The binder, an antibody Fv, covers a largely helical surface of a HEAT repeat domain-containing protein from Streptomyces, where nonpolar side chains lie among charged ones.

Target sequence, possibly a single domain: MGLTVRVERRIAEDFPGREGEVVGDLLTELVNHLTDRGDQEDKERIAAATLLCGQGRVDRLLDAVQLAKEDWRDVLVGAGLADAGWRERLEADFGPAASSG

Starting Fv: VH: QVQLVQSGAEVKKPGSSVKVSCKASGGTINSRTIGWVRQAPGQGLEWVGSVFIFYDITNYARKFQGRVTITADKSSNIAYMELTSLRFEDTAVYYCARVRFYSESISSNKFSALLDVWGQGTTVTVSS VL: QSALTQPPSASGSPGQSVTISCTGTYNEVGLYDYVSWYQQHAGKVPKLMIFEDSKRPSGVPDRFSGSKSGNTASLTVSGLQAEDEADYYCSSFDLKATRVVFGGGTKLTVL

Here is the predicted structure of the unmutated complex.
Amino acid sequence: MGLTVRVERRIAEDFPGREGEVVGDLLTELVNHLTDRGDQEDKERIAAATLLCGQGRVDRLLDAVQLAKEDWRDVLVGAGLADAGWRERLEADFGPAASSG
Amino acid sequence: QVQLVQSGAEVKKPGSSVKVSCKASGGTINSRTIGWVRQAPGQGLEWVGSVFIFYDITNYARKFQGRVTITADKSSNIAYMELTSLRFEDTAVYYCARVRFYSESISSNKFSALLDVWGQGTTVTVSS
Amino acid sequence: QSALTQPPSASGSPGQSVTISCTGTYNEVGLYDYVSWYQQHAGKVPKLMIFEDSKRPSGVPDRFSGSKSGNTASLTVSGLQAEDEADYYCSSFDLKATRVVFGGGTKLTVL
């Protein structure tokens, strides 16, 4: 199960180079930990919220991944992706969903 | 089990400031939200604001915007609430509380906030 | 101003049931997805009694029950006991504003 194109693009923007590869692996492992049969949209939402909580810093992202594993509710509320308007906010921060990705 | 222990009572003059501390023991608050609630004498509970400690994100009730600052020191496991430009009507007991978020499922988009652990309260008296 | 309206007082005799209402006062802040209830004895800190409309934390007796219908939540205390005399607050969460809202409180008297 992979990350979406817009999430991968944001990883590269926030974490250039080797750090981005590490972050990508951490977020992939996170979404696979939470649900193997879950909605891809749910996985993207949690991954995006976790990435936003990291604020471009690997040390914060490691902590955000651990928080999301313990309680995904906290990362969604903290990132502003918890309410029914979450898709519009995700699009504002990450761009529109790509038809290929 | 997390316990919250607050700093002692304060007597302040109008126009001054007060800073109340809230120390956690028996667990960390580093990945949690701490909220502040006040209660004026004979009155109900009133939300002041919160800090999402992990994110360094604060939210303040509109009534307190510009006068309150809520912070946390992750290394000491202490949260703080500072209220400035004190008025007589700021006389109240100020509580800190740990906030937990609850939701049945991610797709519901419905979340509740639970104040499940409370500090003992700090009485702030504003008098001339 | 509170968006949640409670009666200022309620009373009952030992053994009876008392229901305290909490109605959304519709404004910019009218969130009633989930309601929680807090009990506060005089001079004591509040205690969470009900969350998610009807769920009880561990240690809260089952004679405390919660329900919600439309824009009104209810706390029912059955088998009323003297120690139930306290103030009761409903609460909801405004998710968009990331803000907790409390009702005005209800003083429950046991006669």

Binder residues are marked HC (heavy chain) or LC (light chain) and numbered sequentially along each chain; unmarked residues are the target's. Initially, HC CDR2 lies over Cys53, Ala64 and Gly78, HC CDR3 reaches Ile46, Trp72 and Val77, and LC CDR3 meets Ala82 and Asp83. All structures and effects come from computation, not experiment. Each mutant is built on and compared with the template, the best design so far.

## Mutant 1

Our model estimates that HC p.Phe111Ser with LC p.Leu95Val greatly diminishes binding. In the template, HC Phe111 rests against Trp72, Arg73, Leu76, Val77 and Ala82, and LC Leu95 against Ala82 and Asp83. The mutant cannot be placed reliably, plausibly because serine leaves the ring's site empty, although neither swap is isolated.

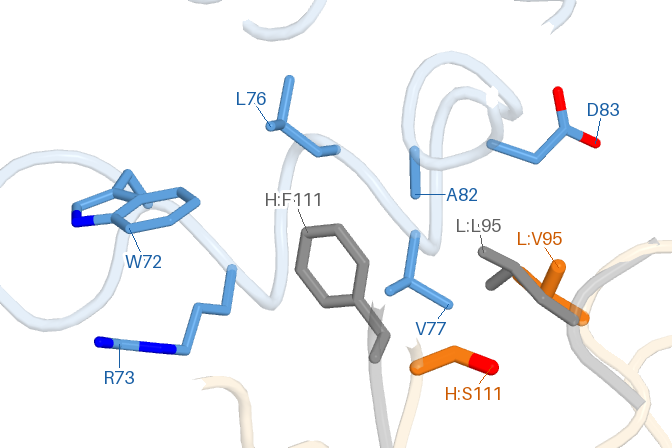
HC p.Phe111Ser and LC p.Leu95Val, overlaid on the template's pose near Trp72, Val77 and Asp83, with old side chains gray, new ones orange and target residues blue. Throughout, dashed lines are the polar contacts of just the one model drawn; the text goes by what most predictions agree on, which may be fewer bonds.

## Mutant 2

Grafting HC p.Tyr55Pro onto the template improves its predicted grip. The tyrosine lies against Cys53 and Gly78, whereas proline contacts Gln55 and forms a backbone hydrogen bond to it. Framework HC Lys74 also trades an unfavorable approach to Arg60 for a salt bridge with Asp63. Proline's rigidity may shape the loop to suit this surface. This mutant becomes the template.

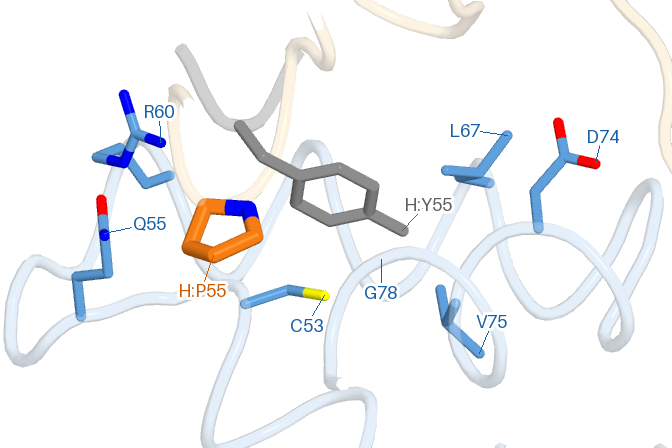
HC p.Tyr55Pro with Cys53, Gln55 and Gly78.

## Mutant 3

According to the structural model, HC p.Ile57Lys with HC p.Asn109Ser increases binding. HC Lys57 hydrogen-bonds to the Gly78 backbone, where isoleucine has no stable contact. HC Ser109 stays against Asp83 and Ala84 but lacks asparagine's hydrogen bond to Arg45, which gains a backbone bond with HC Ser108. HC Ile106 leaves Arg45 and Leu76. Both swaps are carried forward.

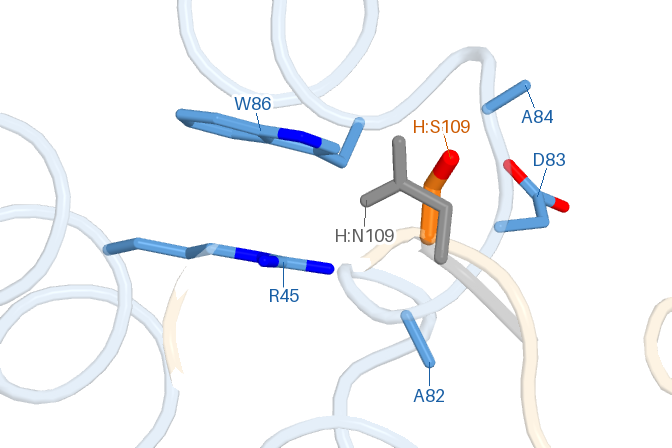
HC p.Asn109Ser with Arg45, Asp83 and Ala84.

## Mutant 4

Taken together, HC p.Ile53Tyr and HC p.Phe111Val appear in the model to disfavor binding strongly. HC Tyr53 adds a backbone hydrogen bond to Arg60, but HC Val111 only grazes Val77 and Ala82, probably being too short to replace the ring. The HC Lys57 bond to Gly78 and the LC Lys96 contact with Asp83 also disappear.

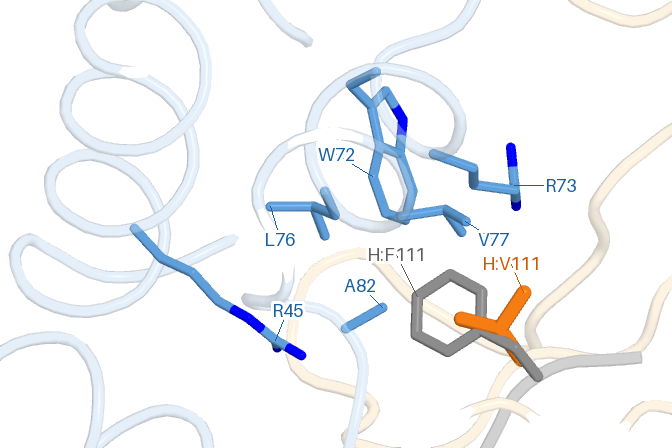
HC p.Phe111Val with Trp72, Val77 and Ala82.

## Mutant 5

If HC p.Asp56Asn, LC p.Leu95Asp and LC p.Lys96Gly were made, binding would be expected to be severely compromised. LC Asp95 brings negative charge beside Asp83, while LC Gly96 gives up most of lysine's contact there, a likely electrostatic mismatch. HC Asn56 loses aspartate's marginal contacts with Gln55 and Arg60, and HC Lys57 releases Gly78.

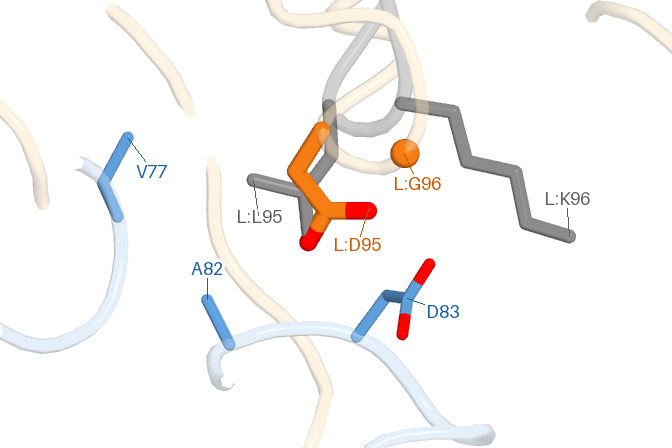
LC p.Leu95Asp and LC p.Lys96Gly with Ala82 and Asp83.

## Mutant 6

Our model estimates that HC p.Phe111Ile sharply reduces binding. Isoleucine retains Val77 and Ala82 but misses Trp72, Arg73 and Leu76. HC Ser108 also loses Arg45, and LC Lys96 loses Asp83. This lone swap suggests that hydrophobicity is insufficient here and that the site needs the breadth of a ring.

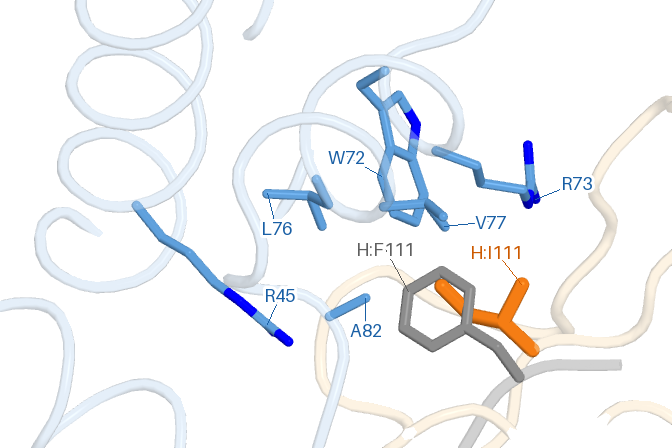
HC p.Phe111Ile with Trp72, Arg73, Leu76 and Val77.

## Mutant 7

Grafting HC p.Phe101Trp and HC p.Ser107Tyr onto the template greatly loosens its predicted grip. HC Phe101 sits on Asp74 and Val77, and HC Ser107 just brushes Asp42 and Arg45. Either larger replacement could crowd the interface, but the modelled arrangement is too uncertain to tell.

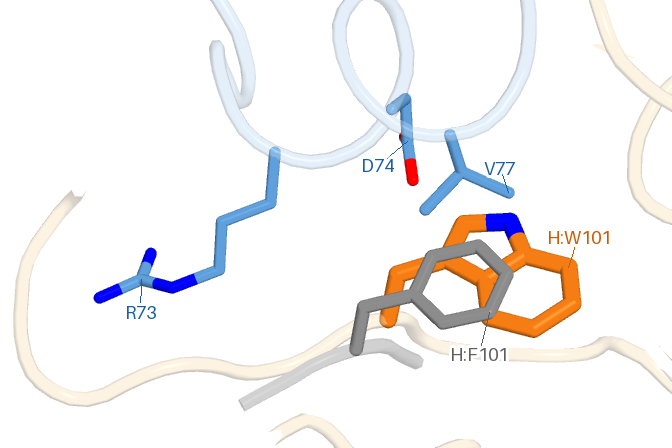
HC p.Phe101Trp with Arg73, Asp74 and Val77.

## Mutant 8

According to the structural model, HC p.Arg32Tyr with HC p.Phe111Leu markedly decreases binding. No dependable complex emerges. HC Arg32 has no persistent contact in this template, so the missing ring at HC 111 is the likelier cause, though removing a positive charge may contribute.

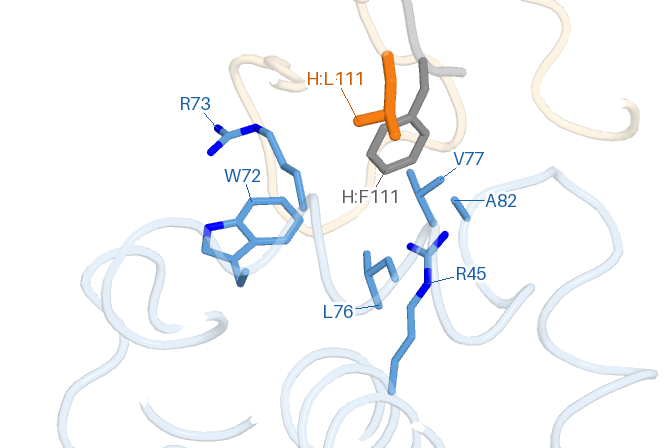
HC p.Phe111Leu with Trp72, Arg73 and Val77.

## Mutant 9

Taken on its own, LC p.Leu95Thr appears roughly binding-neutral in the model. Threonine keeps leucine's contacts with Ala82 and Asp83, while HC Tyr102 gains Arg73 and HC Phe111 loses Leu76. A smaller, uncharged residue thus seems acceptable here, which points to HC Ser111 as the main liability in mutant 1. The template is unchanged.

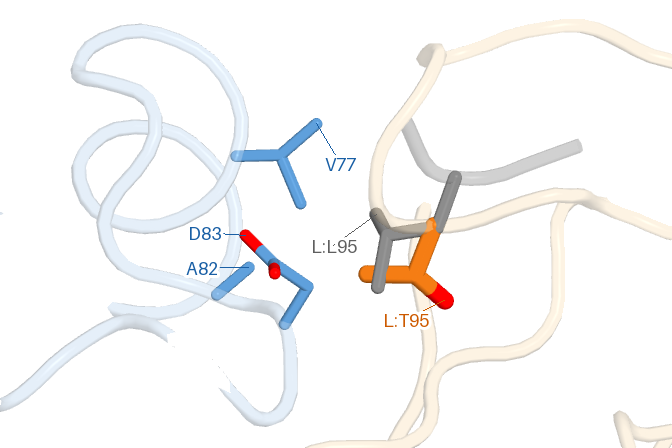
LC p.Leu95Thr with Ala82 and Asp83.

## Mutant 10

If HC p.Thr33Asp, HC p.Asp56Glu and HC p.Phe111Arg were made, predicted binding would be badly compromised. The mutant has no trustworthy placement. HC Thr33 and HC Asp56 have little or no target contact to lose, whereas HC Arg111 would put positive charge into a largely nonpolar site flanked by Arg73, a plausible but unisolated cause.

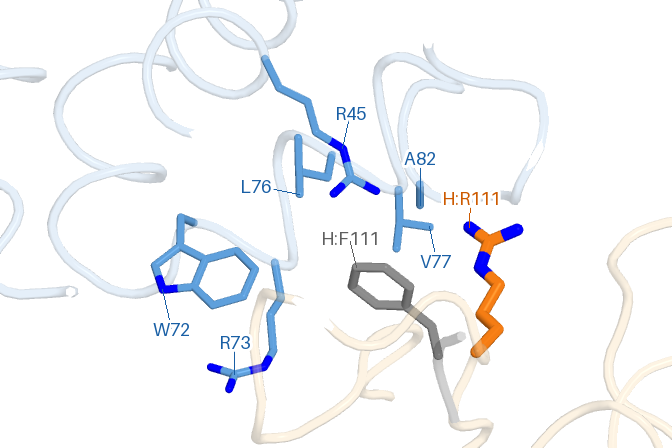
HC p.Phe111Arg, overlaid on the template's pose near Trp72, Arg73 and Val77.

## Mutant 11

Our model estimates that HC p.Ser108Val diminishes binding. Serine's backbone hydrogen bond to Arg45 is lost, and valine finds no lasting contact. HC Ser109 picks up a bond to Arg45, apparently without compensating. The branched side chain may disfavor the loop shape that supports the original bond.

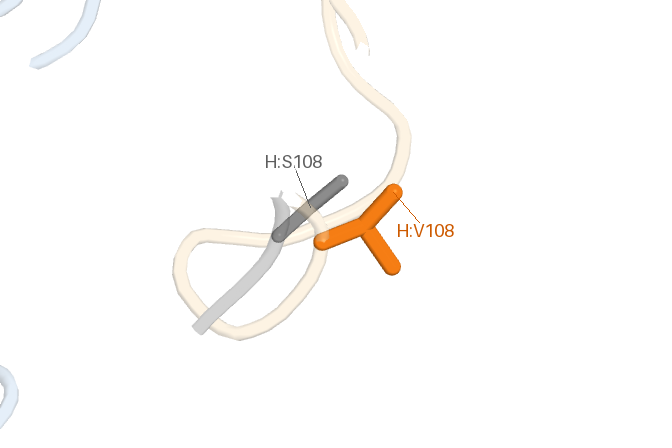
HC p.Ser108Val, with no target residue near enough to draw.

## Mutant 12

Grafting HC p.Ser31Arg, HC p.Phe111Tyr and LC p.Phe93Asn onto the template tightens its predicted grip. Where serine has no stable contact, HC Arg31 forms salt bridges with Asp63 and Glu70 and lies along Gln66 and Leu67. HC Tyr111 keeps a ring on Arg73, Val77 and Ala82, though not on Trp72 or Leu76. LC 93 makes no steady contact before or after.

Elsewhere, LC Lys96 now forms a salt bridge with Asp83, HC Asp56 makes a backbone bond to Gln55, and HC Lys57 settles against Gly78, while LC Leu95 disengages. The new charge pairs plausibly explain the gain, but no swap is isolated. All three enter the template.

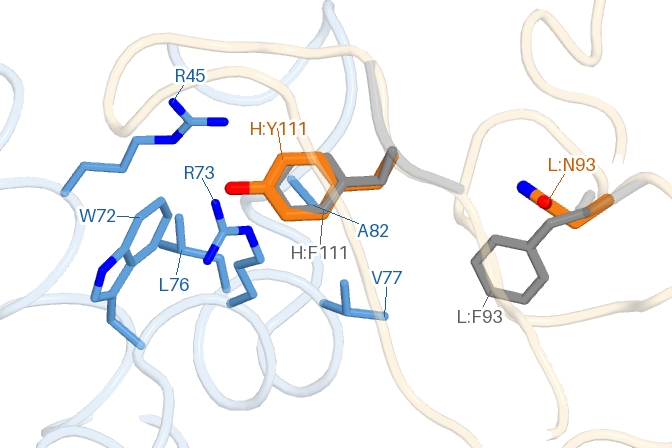
HC p.Phe111Tyr and LC p.Phe93Asn with Arg73, Val77 and Ala82.

## Mutant 13

According to the structural model, combining HC p.Phe101His, HC p.Ser109Arg and LC p.Lys96Trp greatly decreases binding. The swaps make the ring on Val77 more polar, put a long side chain beside Asp83 and Ala84, and remove the lysine paired with Asp83. With no credible complex to inspect, the cause remains open.

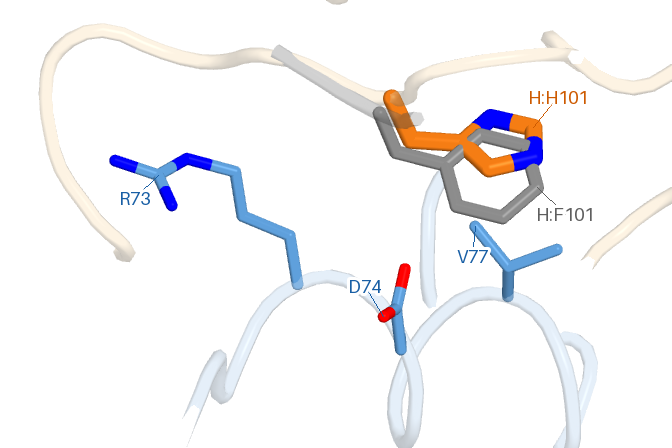
HC p.Phe101His with Arg73, Asp74 and Val77.

## Mutant 14

Taken together, HC p.Thr28Ile, HC p.Phe101Ser and HC p.Tyr102Trp appear strongly unfavorable for predicted binding. HC Ser101 still touches Val77 and adds hydrogen bonds to Asp74, while HC Trp102 engages Arg73 more fully than tyrosine. However, HC Ile28 loses threonine's contact with Glu70, and HC Arg31 loses Asp63. The new polar contacts, including an HC Arg100 salt bridge with Asp71, may not repay these losses and the missing phenyl ring.

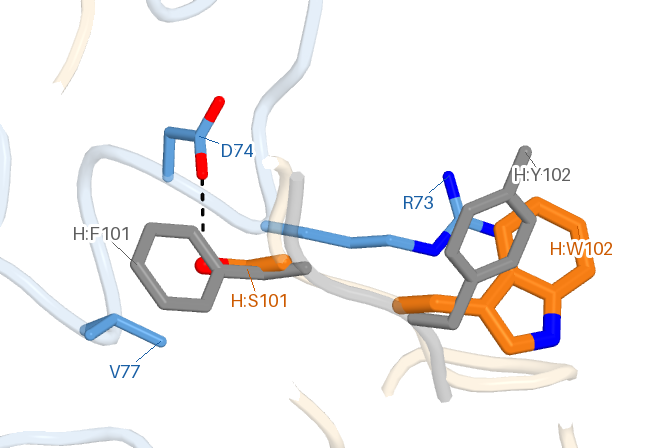
HC p.Phe101Ser and HC p.Tyr102Trp with Arg73, Asp74 and Val77.

## Mutant 15

If HC p.Ser103Thr were made, binding would be expected to remain essentially untouched. Threonine keeps the backbone hydrogen bond to Arg73 and exchanges serine's other bond to that residue for packing against Trp72 and Arg73. The trade seems even, and serine is retained.

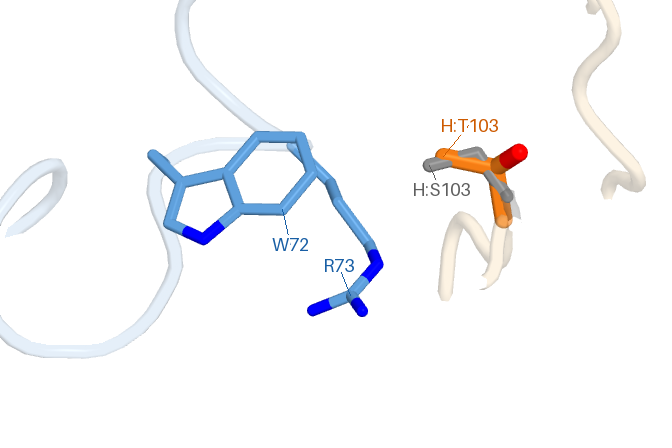
HC p.Ser103Thr with Trp72 and Arg73.

## Mutant 16

Our model estimates that HC p.Ser109Asn, which restores the starting residue, leaves binding about the same. Asparagine keeps Asp83 and Ala84 and adds hydrogen bonds to Arg45 and Trp86, while HC Ser103 loses a bond to Arg73. This hints that HC Lys57 drives the gain in mutant 3, although the background differs. Serine stays.

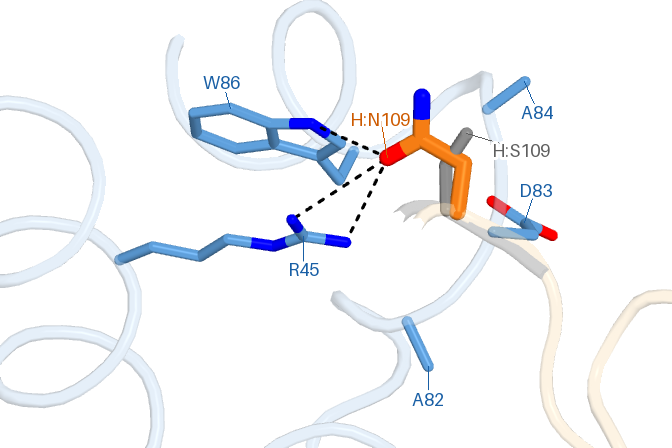
HC p.Ser109Asn with Arg45, Asp83, Ala84 and Trp86.

## Mutant 17

Grafting HC p.Phe52His onto the template substantially loosens its predicted grip. Phenylalanine covers Val77 and Gly78; histidine keeps Gly78 and hydrogen-bonds to the Asp74 backbone but leaves Val77. HC Asp56 also loses its bond to Gln55, and HC Lys57 its packing on Gly78. Despite some new contacts elsewhere, a smaller polar ring seems a poor match for this nonpolar patch.

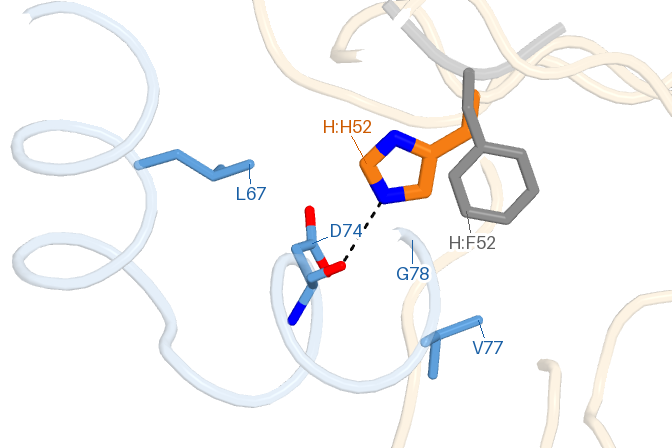
HC p.Phe52His with Asp74, Val77 and Gly78.

## Mutant 18

According to the structural model, HC p.Arg31Thr, HC p.Asp56Leu and HC p.Tyr111Val together decrease binding steeply. HC Thr31 forfeits the salt bridges with Asp63 and Glu70, and HC Leu56 the bond to Gln55. HC Val111 contacts Ala82, now with a backbone hydrogen bond, but abandons Arg73 and Val77. Any of these losses could contribute.

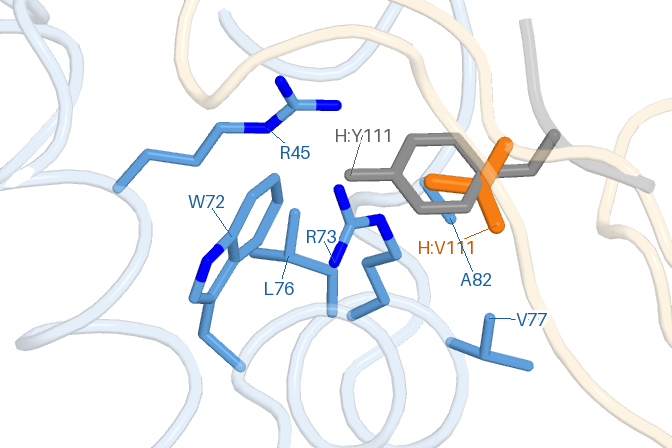
HC p.Tyr111Val with Arg73, Val77 and Ala82.

## Final design and interface requirements

The best design is mutant 12, which carries HC p.Ser31Arg, HC p.Tyr55Pro, HC p.Ile57Lys, HC p.Asn109Ser, HC p.Phe111Tyr and LC p.Phe93Asn. Its interface is modelled with confidence, and its predicted binding is far better than that of the starting Fv.

Final Fv: VH: QVQLVQSGAEVKKPGSSVKVSCKASGGTINRRTIGWVRQAPGQGLEWVGSVFIFPDKTNYARKFQGRVTITADKSSNIAYMELTSLRFEDTAVYYCARVRFYSESISSSKYSALLDVWGQGTTVTVSS VL: QSALTQPPSASGSPGQSVTISCTGTYNEVGLYDYVSWYQQHAGKVPKLMIFEDSKRPSGVPDRFSGSKSGNTASLTVSGLQAEDEADYYCSSNDLKATRVVFGGGTKLTVL

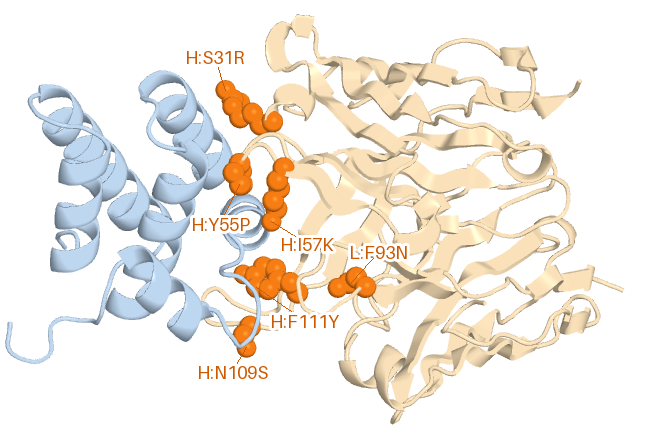
The whole final complex, with the target pale blue, the binder pale orange and side chains that differ from the start as orange spheres.

The predictions favor aromatic cover around Val77: phenylalanine or tyrosine at HC 111, and phenylalanine at HC 52 and probably HC 101, which is only varied alongside other swaps. They also favor proline at HC 55, serine at HC 108 near Arg45, and lysine at HC 57 reaching the Gly78 backbone. In the final model, positive side chains meet the surrounding acids: HC Arg31 pairs with Asp63 and Glu70, HC Arg32 with Asp71 and Asp74, HC Lys74 with Asp63, and LC Lys96 with Asp83. Conservative choices are tolerated at HC 103 (serine or threonine), HC 109 (serine or asparagine) and LC 95 (leucine or threonine).

The predictions argue against nonaromatic residues at HC 111, valine at HC 108, trading nonpolar cover of Val77 for a hydrogen bond and, less certainly, negative charge beside Asp83.